User: The target is a nucleotide-diphospho-sugar transferase domain-containing protein from Sar.

Target sequence: MQLFERETSFAAAPDVFPPDRFNAGVLVVRPDAALFAQMLARVQELPSYDGGDTGFLNAFFPRWFEADAASRLPFGYNAQRTMHWLVNAKNPGYWAAIQPLKILHLSSNPKPWEDPTRKGDLEMLWWQLYTESRCMALTL

Starting minibinder: QPHFSHLLDADAQQALVDLFGSDTSTRPVSVHIRDREGTDSDVTLHGDELTIDRDGRRITVRPNEL

Every structure and binding effect discussed here is computed rather than measured.

In the binder, L45 rests against target Y94, and R54 forms a salt bridge with target D20. Does L45Q/R54L raise, lower or preserve binding?

Advisor: It sharply lowers predicted binding, and no reliable pose emerges. Losing a hydrophobic contact, a charge pair or both could be responsible.

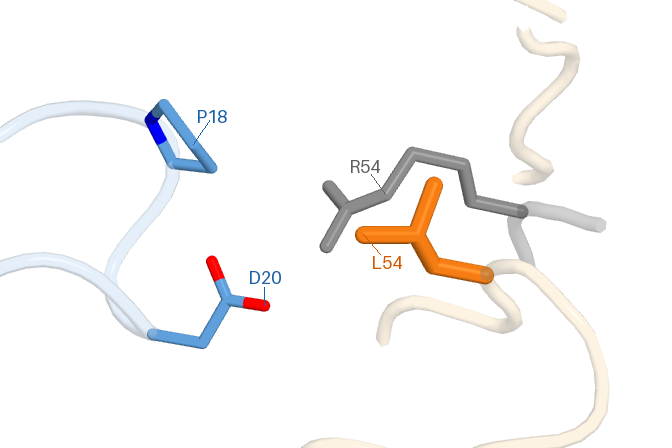
R54L near target P18 and D20, with the old side chain gray, the new one orange and target residues blue. In every panel, a dashed line is a polar contact in that particular model; the text follows the consensus of the predictions, so the two can differ.

User: Binder L66 touches target A69, L73 and P74 and hydrogen-bonds through its backbone to R72. What happens to affinity when it changes along with R54, in R54G/L66Y?

Advisor: Predicted affinity holds steady, so the starting design stays. G54 loses the salt bridge, while Y66 keeps the backbone bond and moves onto target P14, P19 and F65. Either the bridge is dispensable or the tyrosine compensates.

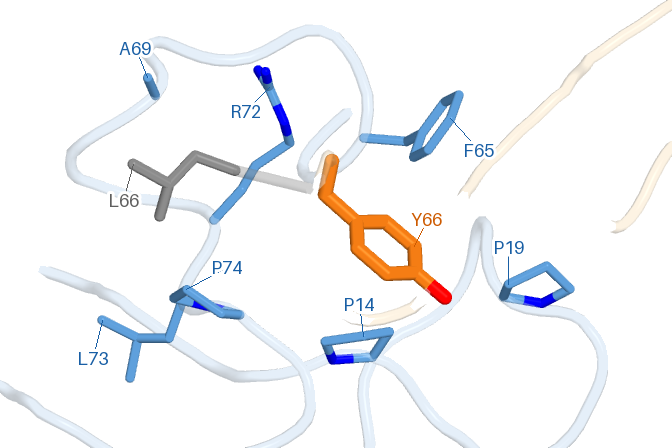
L66Y with target P14, P19, F65, A69, R72, L73 and P74.

User: Binder F4 and L16 both touch target F17, and F4 also reaches L86. Does F4Y/L16D weaken the hold?

Advisor: Yes, the predicted hold is greatly reduced, with no dependable pose. A charged aspartate beside an aromatic ring is the likelier culprit, though the substitutions are not separated.

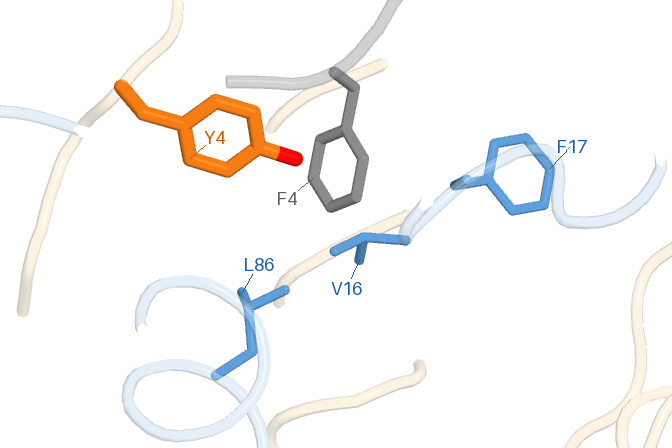
F4Y laid onto the earlier pose, with target V16, F17 and L86.

User: Binder L50 sits on target P19, and L66 lies by target P74. Does the L50E/L66K mutant lose affinity?

Advisor: Yes, much of the predicted affinity is lost, and the model cannot place the binder with confidence. Both substitutions put charges at nonpolar contacts, where shedding water is probably costly.

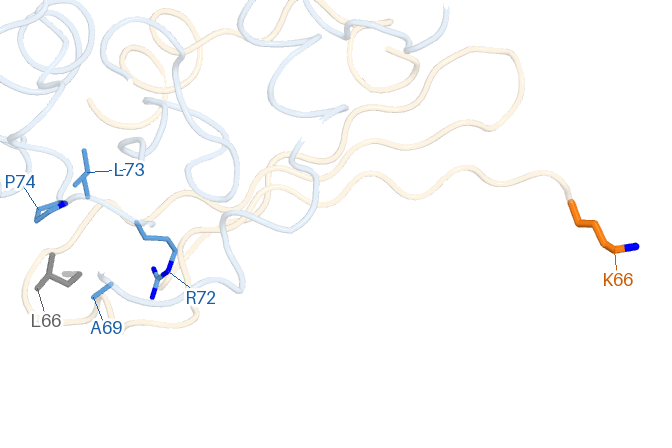
L66K laid onto the earlier pose, with target A69, R72, L73 and P74.

User: Binder F20, in the helix, contacts target L86, V87 and Y94, while V61, on the last strand, contacts target P19 and F65. How would you rate F20Y/V61F?

Advisor: Beneficial, the predictions say, and this becomes the best design so far. Y20 keeps those contacts, adds target M83 and hydrogen-bonds to the backbone of target V16. F61 lies against target P14 and P19. Aromatic rings stack well on prolines, so either substitution could be helping.

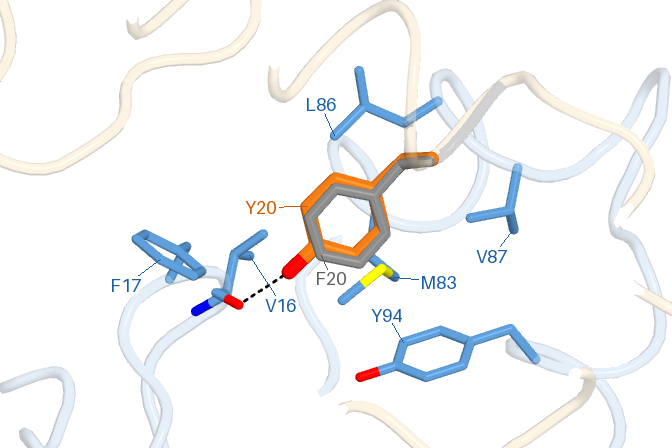
F20Y with target V16, F17, M83, L86, V87 and Y94.

User: Binder H6 touches target D50, and Y20 has that bond to target V16. Does H6S/Y20F raise, lower or preserve binding?

Advisor: It preserves predicted binding and is not carried forward. S6 hydrogen-bonds to the backbone of target Y49, and F20 keeps the hydrophobic contacts and adds target F17. The tyrosine's hydroxyl seems optional, unless the serine makes up for it.

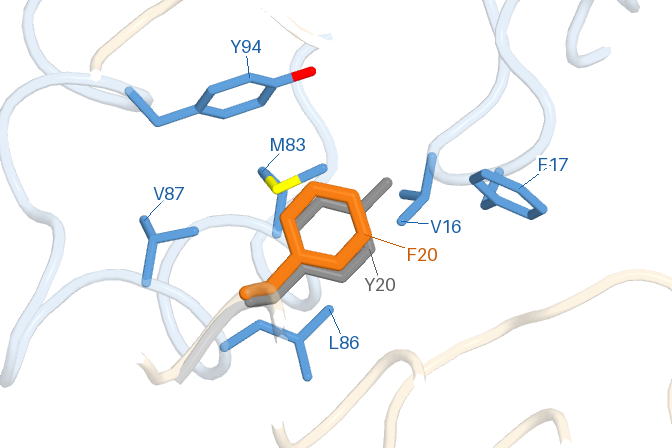
Y20F with target V16, F17, M83, L86, V87 and Y94.

User: Binder I33 meets target F17, and F61 covers target P14 and P19. What happens to affinity with I33H/F61H?

Advisor: Predicted affinity falls steeply. H33 still touches F17, and H61 trades P14 for target F65 and F75, while binder P2, L7 and L8 lose contacts. Histidine is probably too polar for one or both sites.

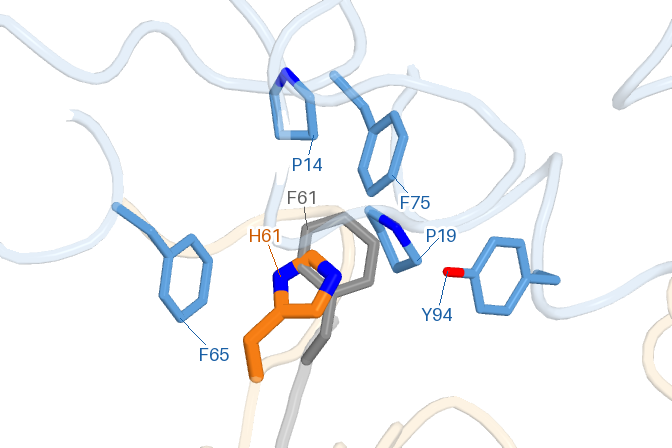
F61H with target P14, P19, F65, F75 and Y94.

User: Binder L50 now touches target F17 and P19, and Y20 bonds to target V16. Does Y20F/L50F loosen the hold?

Advisor: Yes, the predicted hold is reduced. F20 loses the hydrogen bond, and F50 keeps the leucine's partners. Since Y20F was tolerated alongside H6S, crowding at position 50 is plausible, although the contacts do not show it.

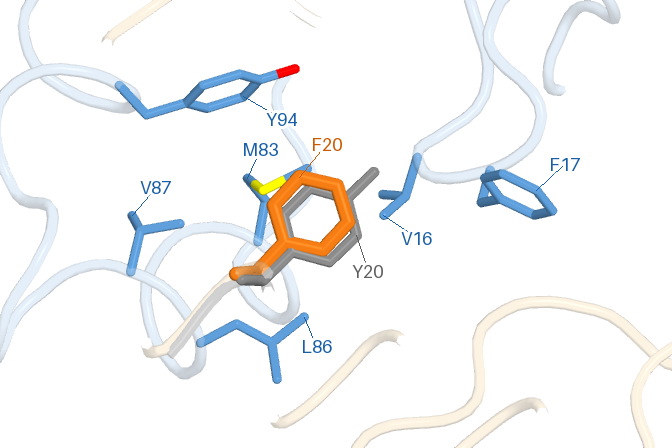
Y20F with target V16, F17, M83, L86, V87 and Y94.

User: Binder L16 rests on target F17, and R54 pairs with target D20. Does L16V/R54D lose affinity?

Advisor: No, predicted affinity is preserved, and the best design so far stands. V16 still reaches F17, whereas D54 has no lasting partner. A smaller hydrophobic residue apparently suffices at 16, and the salt bridge again looks dispensable.

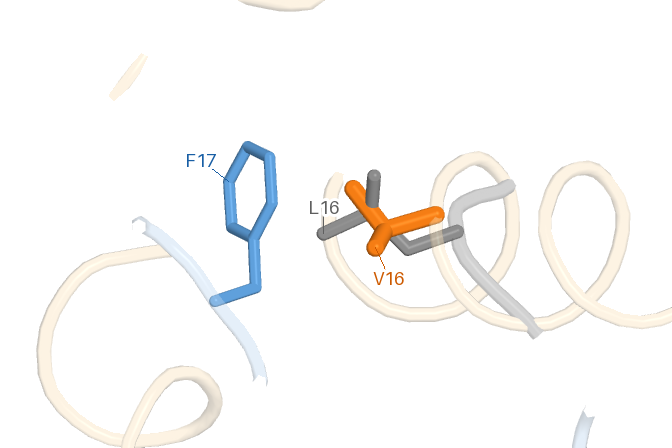
L16V with target F17.

User: With binder H6 on target D50 and F61 on target P14 and P19, how does H6S/F61H rate?

Advisor: Harmful, by prediction. S6 again bonds to the backbone of target Y49, and H61 retains both prolines. H6S was tolerated earlier and both F61H mutants fare worse, which suggests that this patch prefers the less polar phenylalanine.

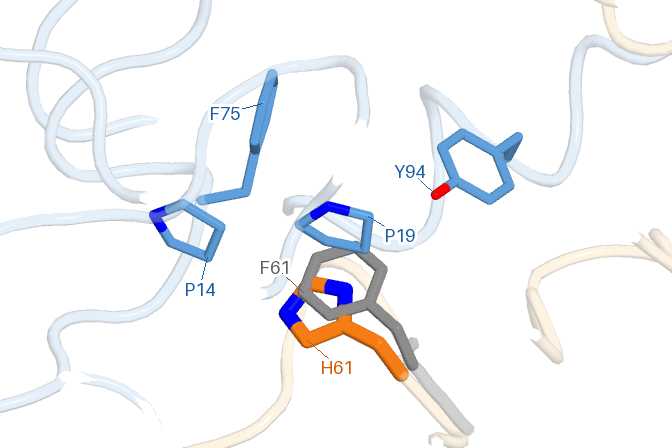
F61H with target P14, P19, F75 and Y94.

User: Back to binder L45, on target Y94, and R54, paired with target D20. Does L45K/R54Y raise, lower or preserve binding?

Advisor: It lowers predicted binding greatly, and the binder docks differently. K45 bonds to the backbone of target Y49, and Y54 lands on target L86, V87 and K90. Both polar replacements of L45 accompany large losses, hinting that Y94 needs a hydrophobic partner, but position 54 changes each time too.

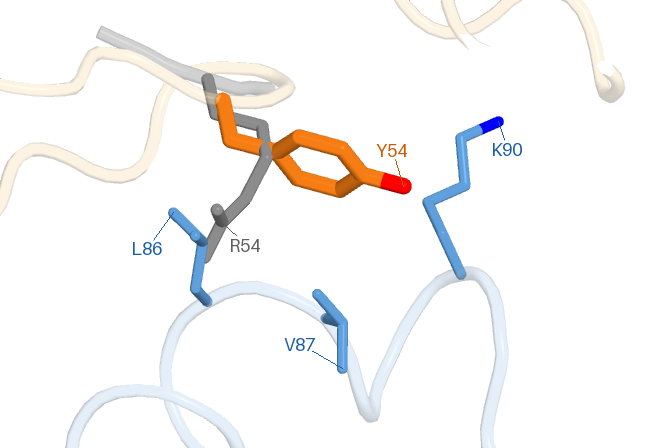
R54Y with target L86, V87 and K90, the old binder laid onto the new pose.

User: Binder E49 has no consistent target contact, unlike R54 with its bridge to D20. What happens to affinity with E49L/R54E?

Advisor: Predicted affinity falls. Neither new residue engages the target steadily. Repulsion from D20 is conceivable, but aspartate at 54 was tolerated, so the contacts leave this result unexplained.

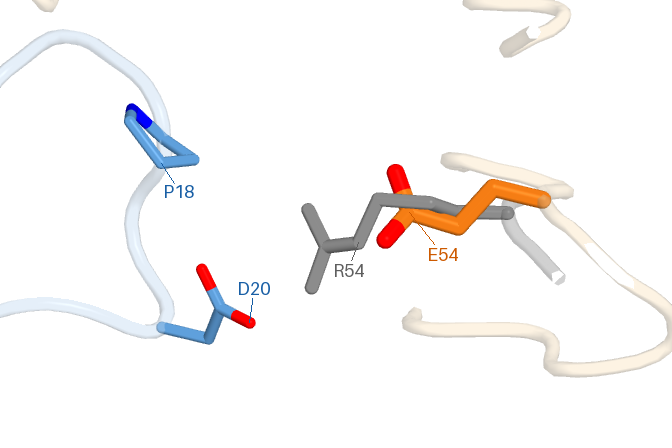
R54E near target P18 and D20.

User: Binder P2 touches target L86, and I33 touches target F17. Does P2N/I33W reduce the hold?

Advisor: Yes, the predicted hold is much weaker. N2 leaves the target, W33 contacts target F17 and P18, and binder H6, L7 and V17 lose their earlier partners. The bulky tryptophan may be displacing the packing around it.

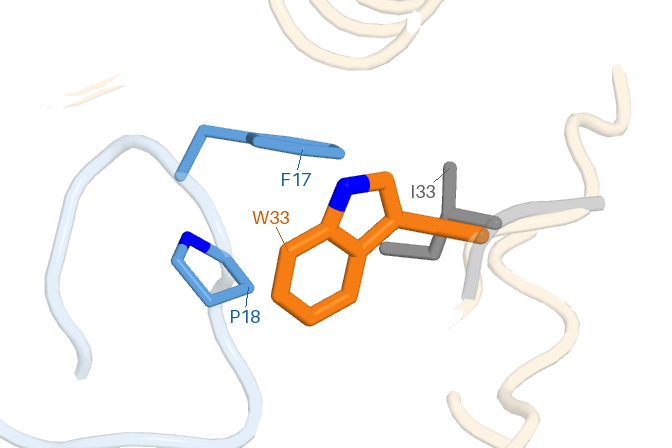
I33W with target F17 and P18, the old binder laid onto the new pose.

User: Binder V17 contacts target L86, and I59 contacts target D20 and F65. Does V17L/I59V lose affinity?

Advisor: No, it gains predicted affinity and becomes the best design so far. L17 spans target F17 and L86, and V59 sits on target F65 and R72. Binder L16 also gains target P19, and R57 gains target F65. The longer leucine may fill a gap, or the smaller valine may let the strand settle closer.

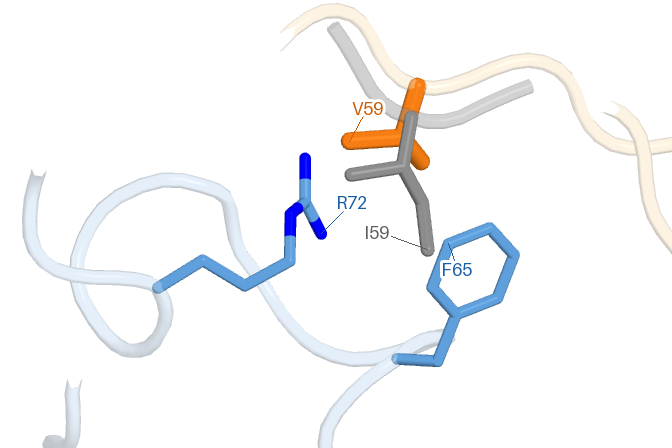
I59V with target F65 and R72, the old binder laid onto the new pose.

User: Binder L7 now touches target P18, R21 and Y49. Y20 bonds to target V16 and nestles among F17, M83, L86 and V87. How would you rate L7A/Y20T?

Advisor: Very harmful, according to the model. A7 keeps only Y49. T20 loses V16 and M83, though its backbone bonds to target N91, and binder L8 and L17 come off target F17. The shorter side chains probably leave the hydrophobic surface underfilled.

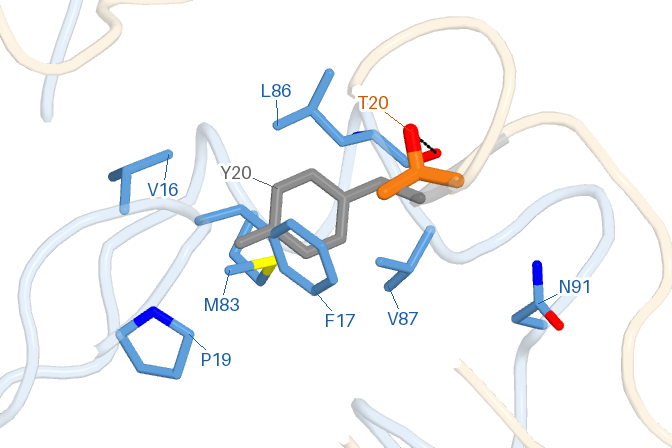
Y20T with target V16, F17, P19, M83, L86, V87 and N91.

User: Binder P63 lies against target Y94, A97 and I98, with a backbone bond to G76, while E65 only grazes target P74. Does P63K/E65L raise, lower or preserve binding?

Advisor: It lowers predicted binding markedly, and the pose shifts. K63 holds only target A97, and L65 just brushes target P74 and F75. A flexible, charged lysine probably fits this nonpolar niche less well than a compact proline.

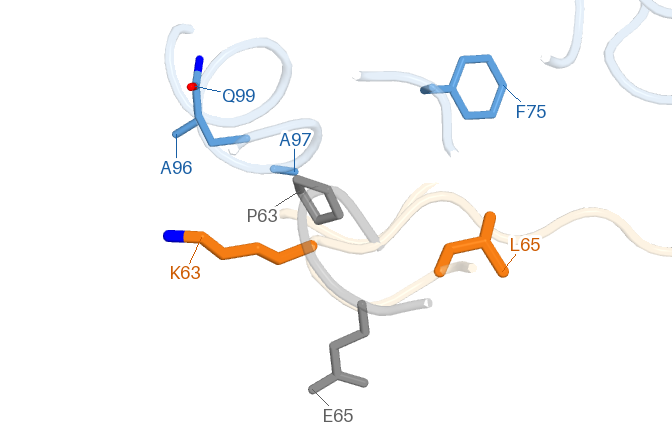
P63K/E65L with target F75, A96, A97 and Q99, the old binder laid onto the new pose.

User: Binder S25 skims target K90 and N91. R54 now lies on target F65 and forms salt bridges with D20 and E66. What happens to affinity with S25H/R54W?

Advisor: Predicted affinity drops a long way. H25 scarcely meets N91, W54 has no stable partner, and binder L7, L16 and L17 lose contacts. Since glycine and aspartate were tolerated at 54 in earlier designs, bulk may matter more than the lost charge, though H25 could contribute.

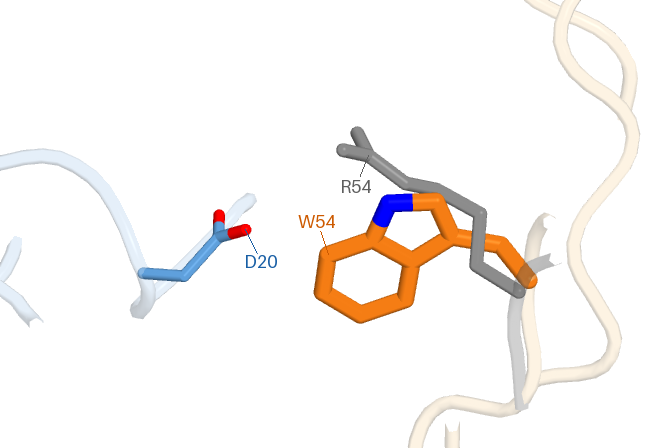
R54W near target D20, the old binder laid onto the new pose.

User: Binder V59 touches target F65 and R72, and P63 occupies its niche by target Y94. Does V59W/P63V weaken the hold?

Advisor: Yes, the predicted hold is far weaker, and the pose moves. W59 contacts target D20 and F65. V63 touches target F75, Y94 and I98 but lacks the bond to G76. Proline may set the loop's shape, or tryptophan may be too large.

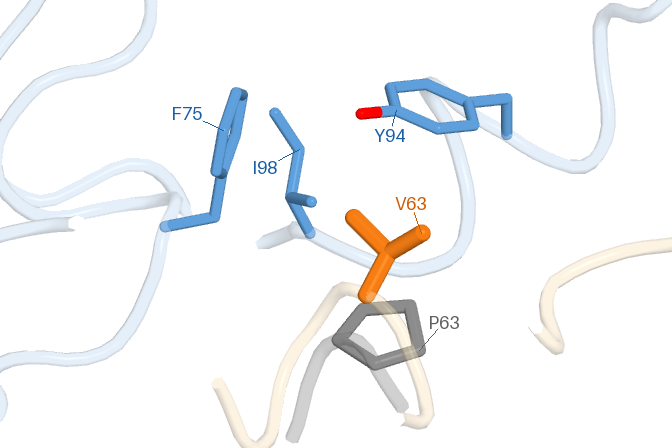
P63V with target F75, Y94 and I98, the old binder laid onto the new pose.

User: Binder N64 hydrogen-bonds to target K102 and the backbones of I98 and Q99, and L66 touches target P74 and Y77. Does N64D/L66V lose affinity?

Advisor: No, predicted affinity is preserved, so the best design so far stays. D64 gives up the backbone bonds for a salt bridge with K102, and V66 loses steady contact. The tail may matter little, or the changes may offset each other.

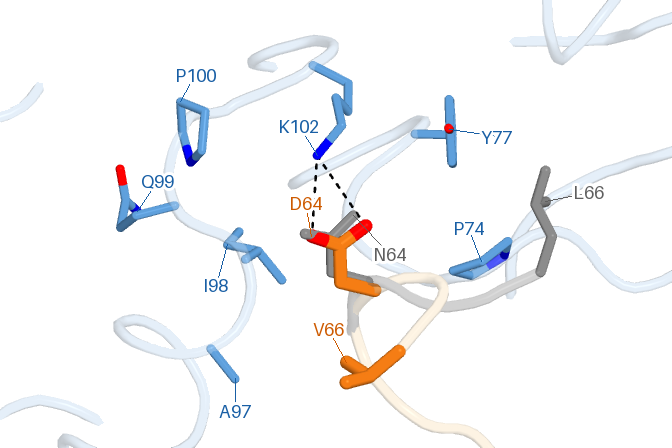
N64D/L66V with target P74, Y77, A97, I98, Q99, P100 and K102.

User: Which design is best overall, and what does this target want?

Advisor: The best carries V17L/F20Y/I59V/V61F. It is predicted to bind far better than the starting design, with a confidently modelled interface.

Final sequence: QPHFSHLLDADAQQALLDLYGSDTSTRPVSVHIRDREGTDSDVTLHGDELTIDRDGRRVTFRPNEL

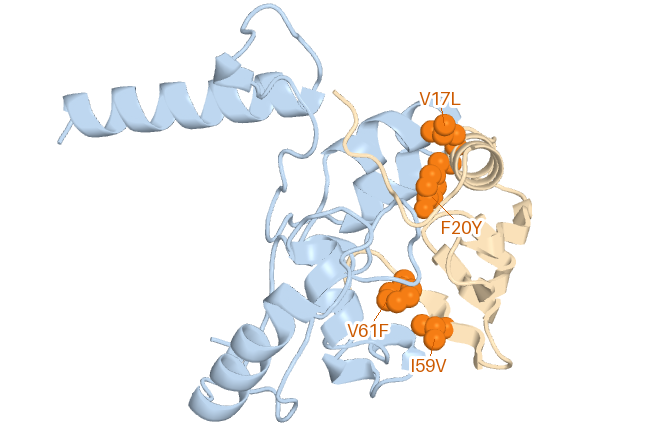
The final complex, with the target pale blue, the binder pale orange and side chains that differ from the start as orange spheres.

The predictions favor well-fitted hydrophobic side chains over the target's F17–P19 loop and its M83, L86 and V87 patch. That means aliphatic residues at binder 7, 16, 17 and 50 and an aromatic ring at 20. They also favor leucine at 45 and proline at 63 against target Y94, a compact residue at 59 against target F65, and phenylalanine at 61 beside target P14. The salt bridges of binder R54 and the contacts of the tail at 64 and 66 look more negotiable.

Because substitutions come in pairs, individual effects remain inferences. Still, the predictions argue against charged or polar residues at 16, 45, 50, 61 and 63, against shrinking 7 and 20 together, and against bulky rings at 33, 50, 54 and 59.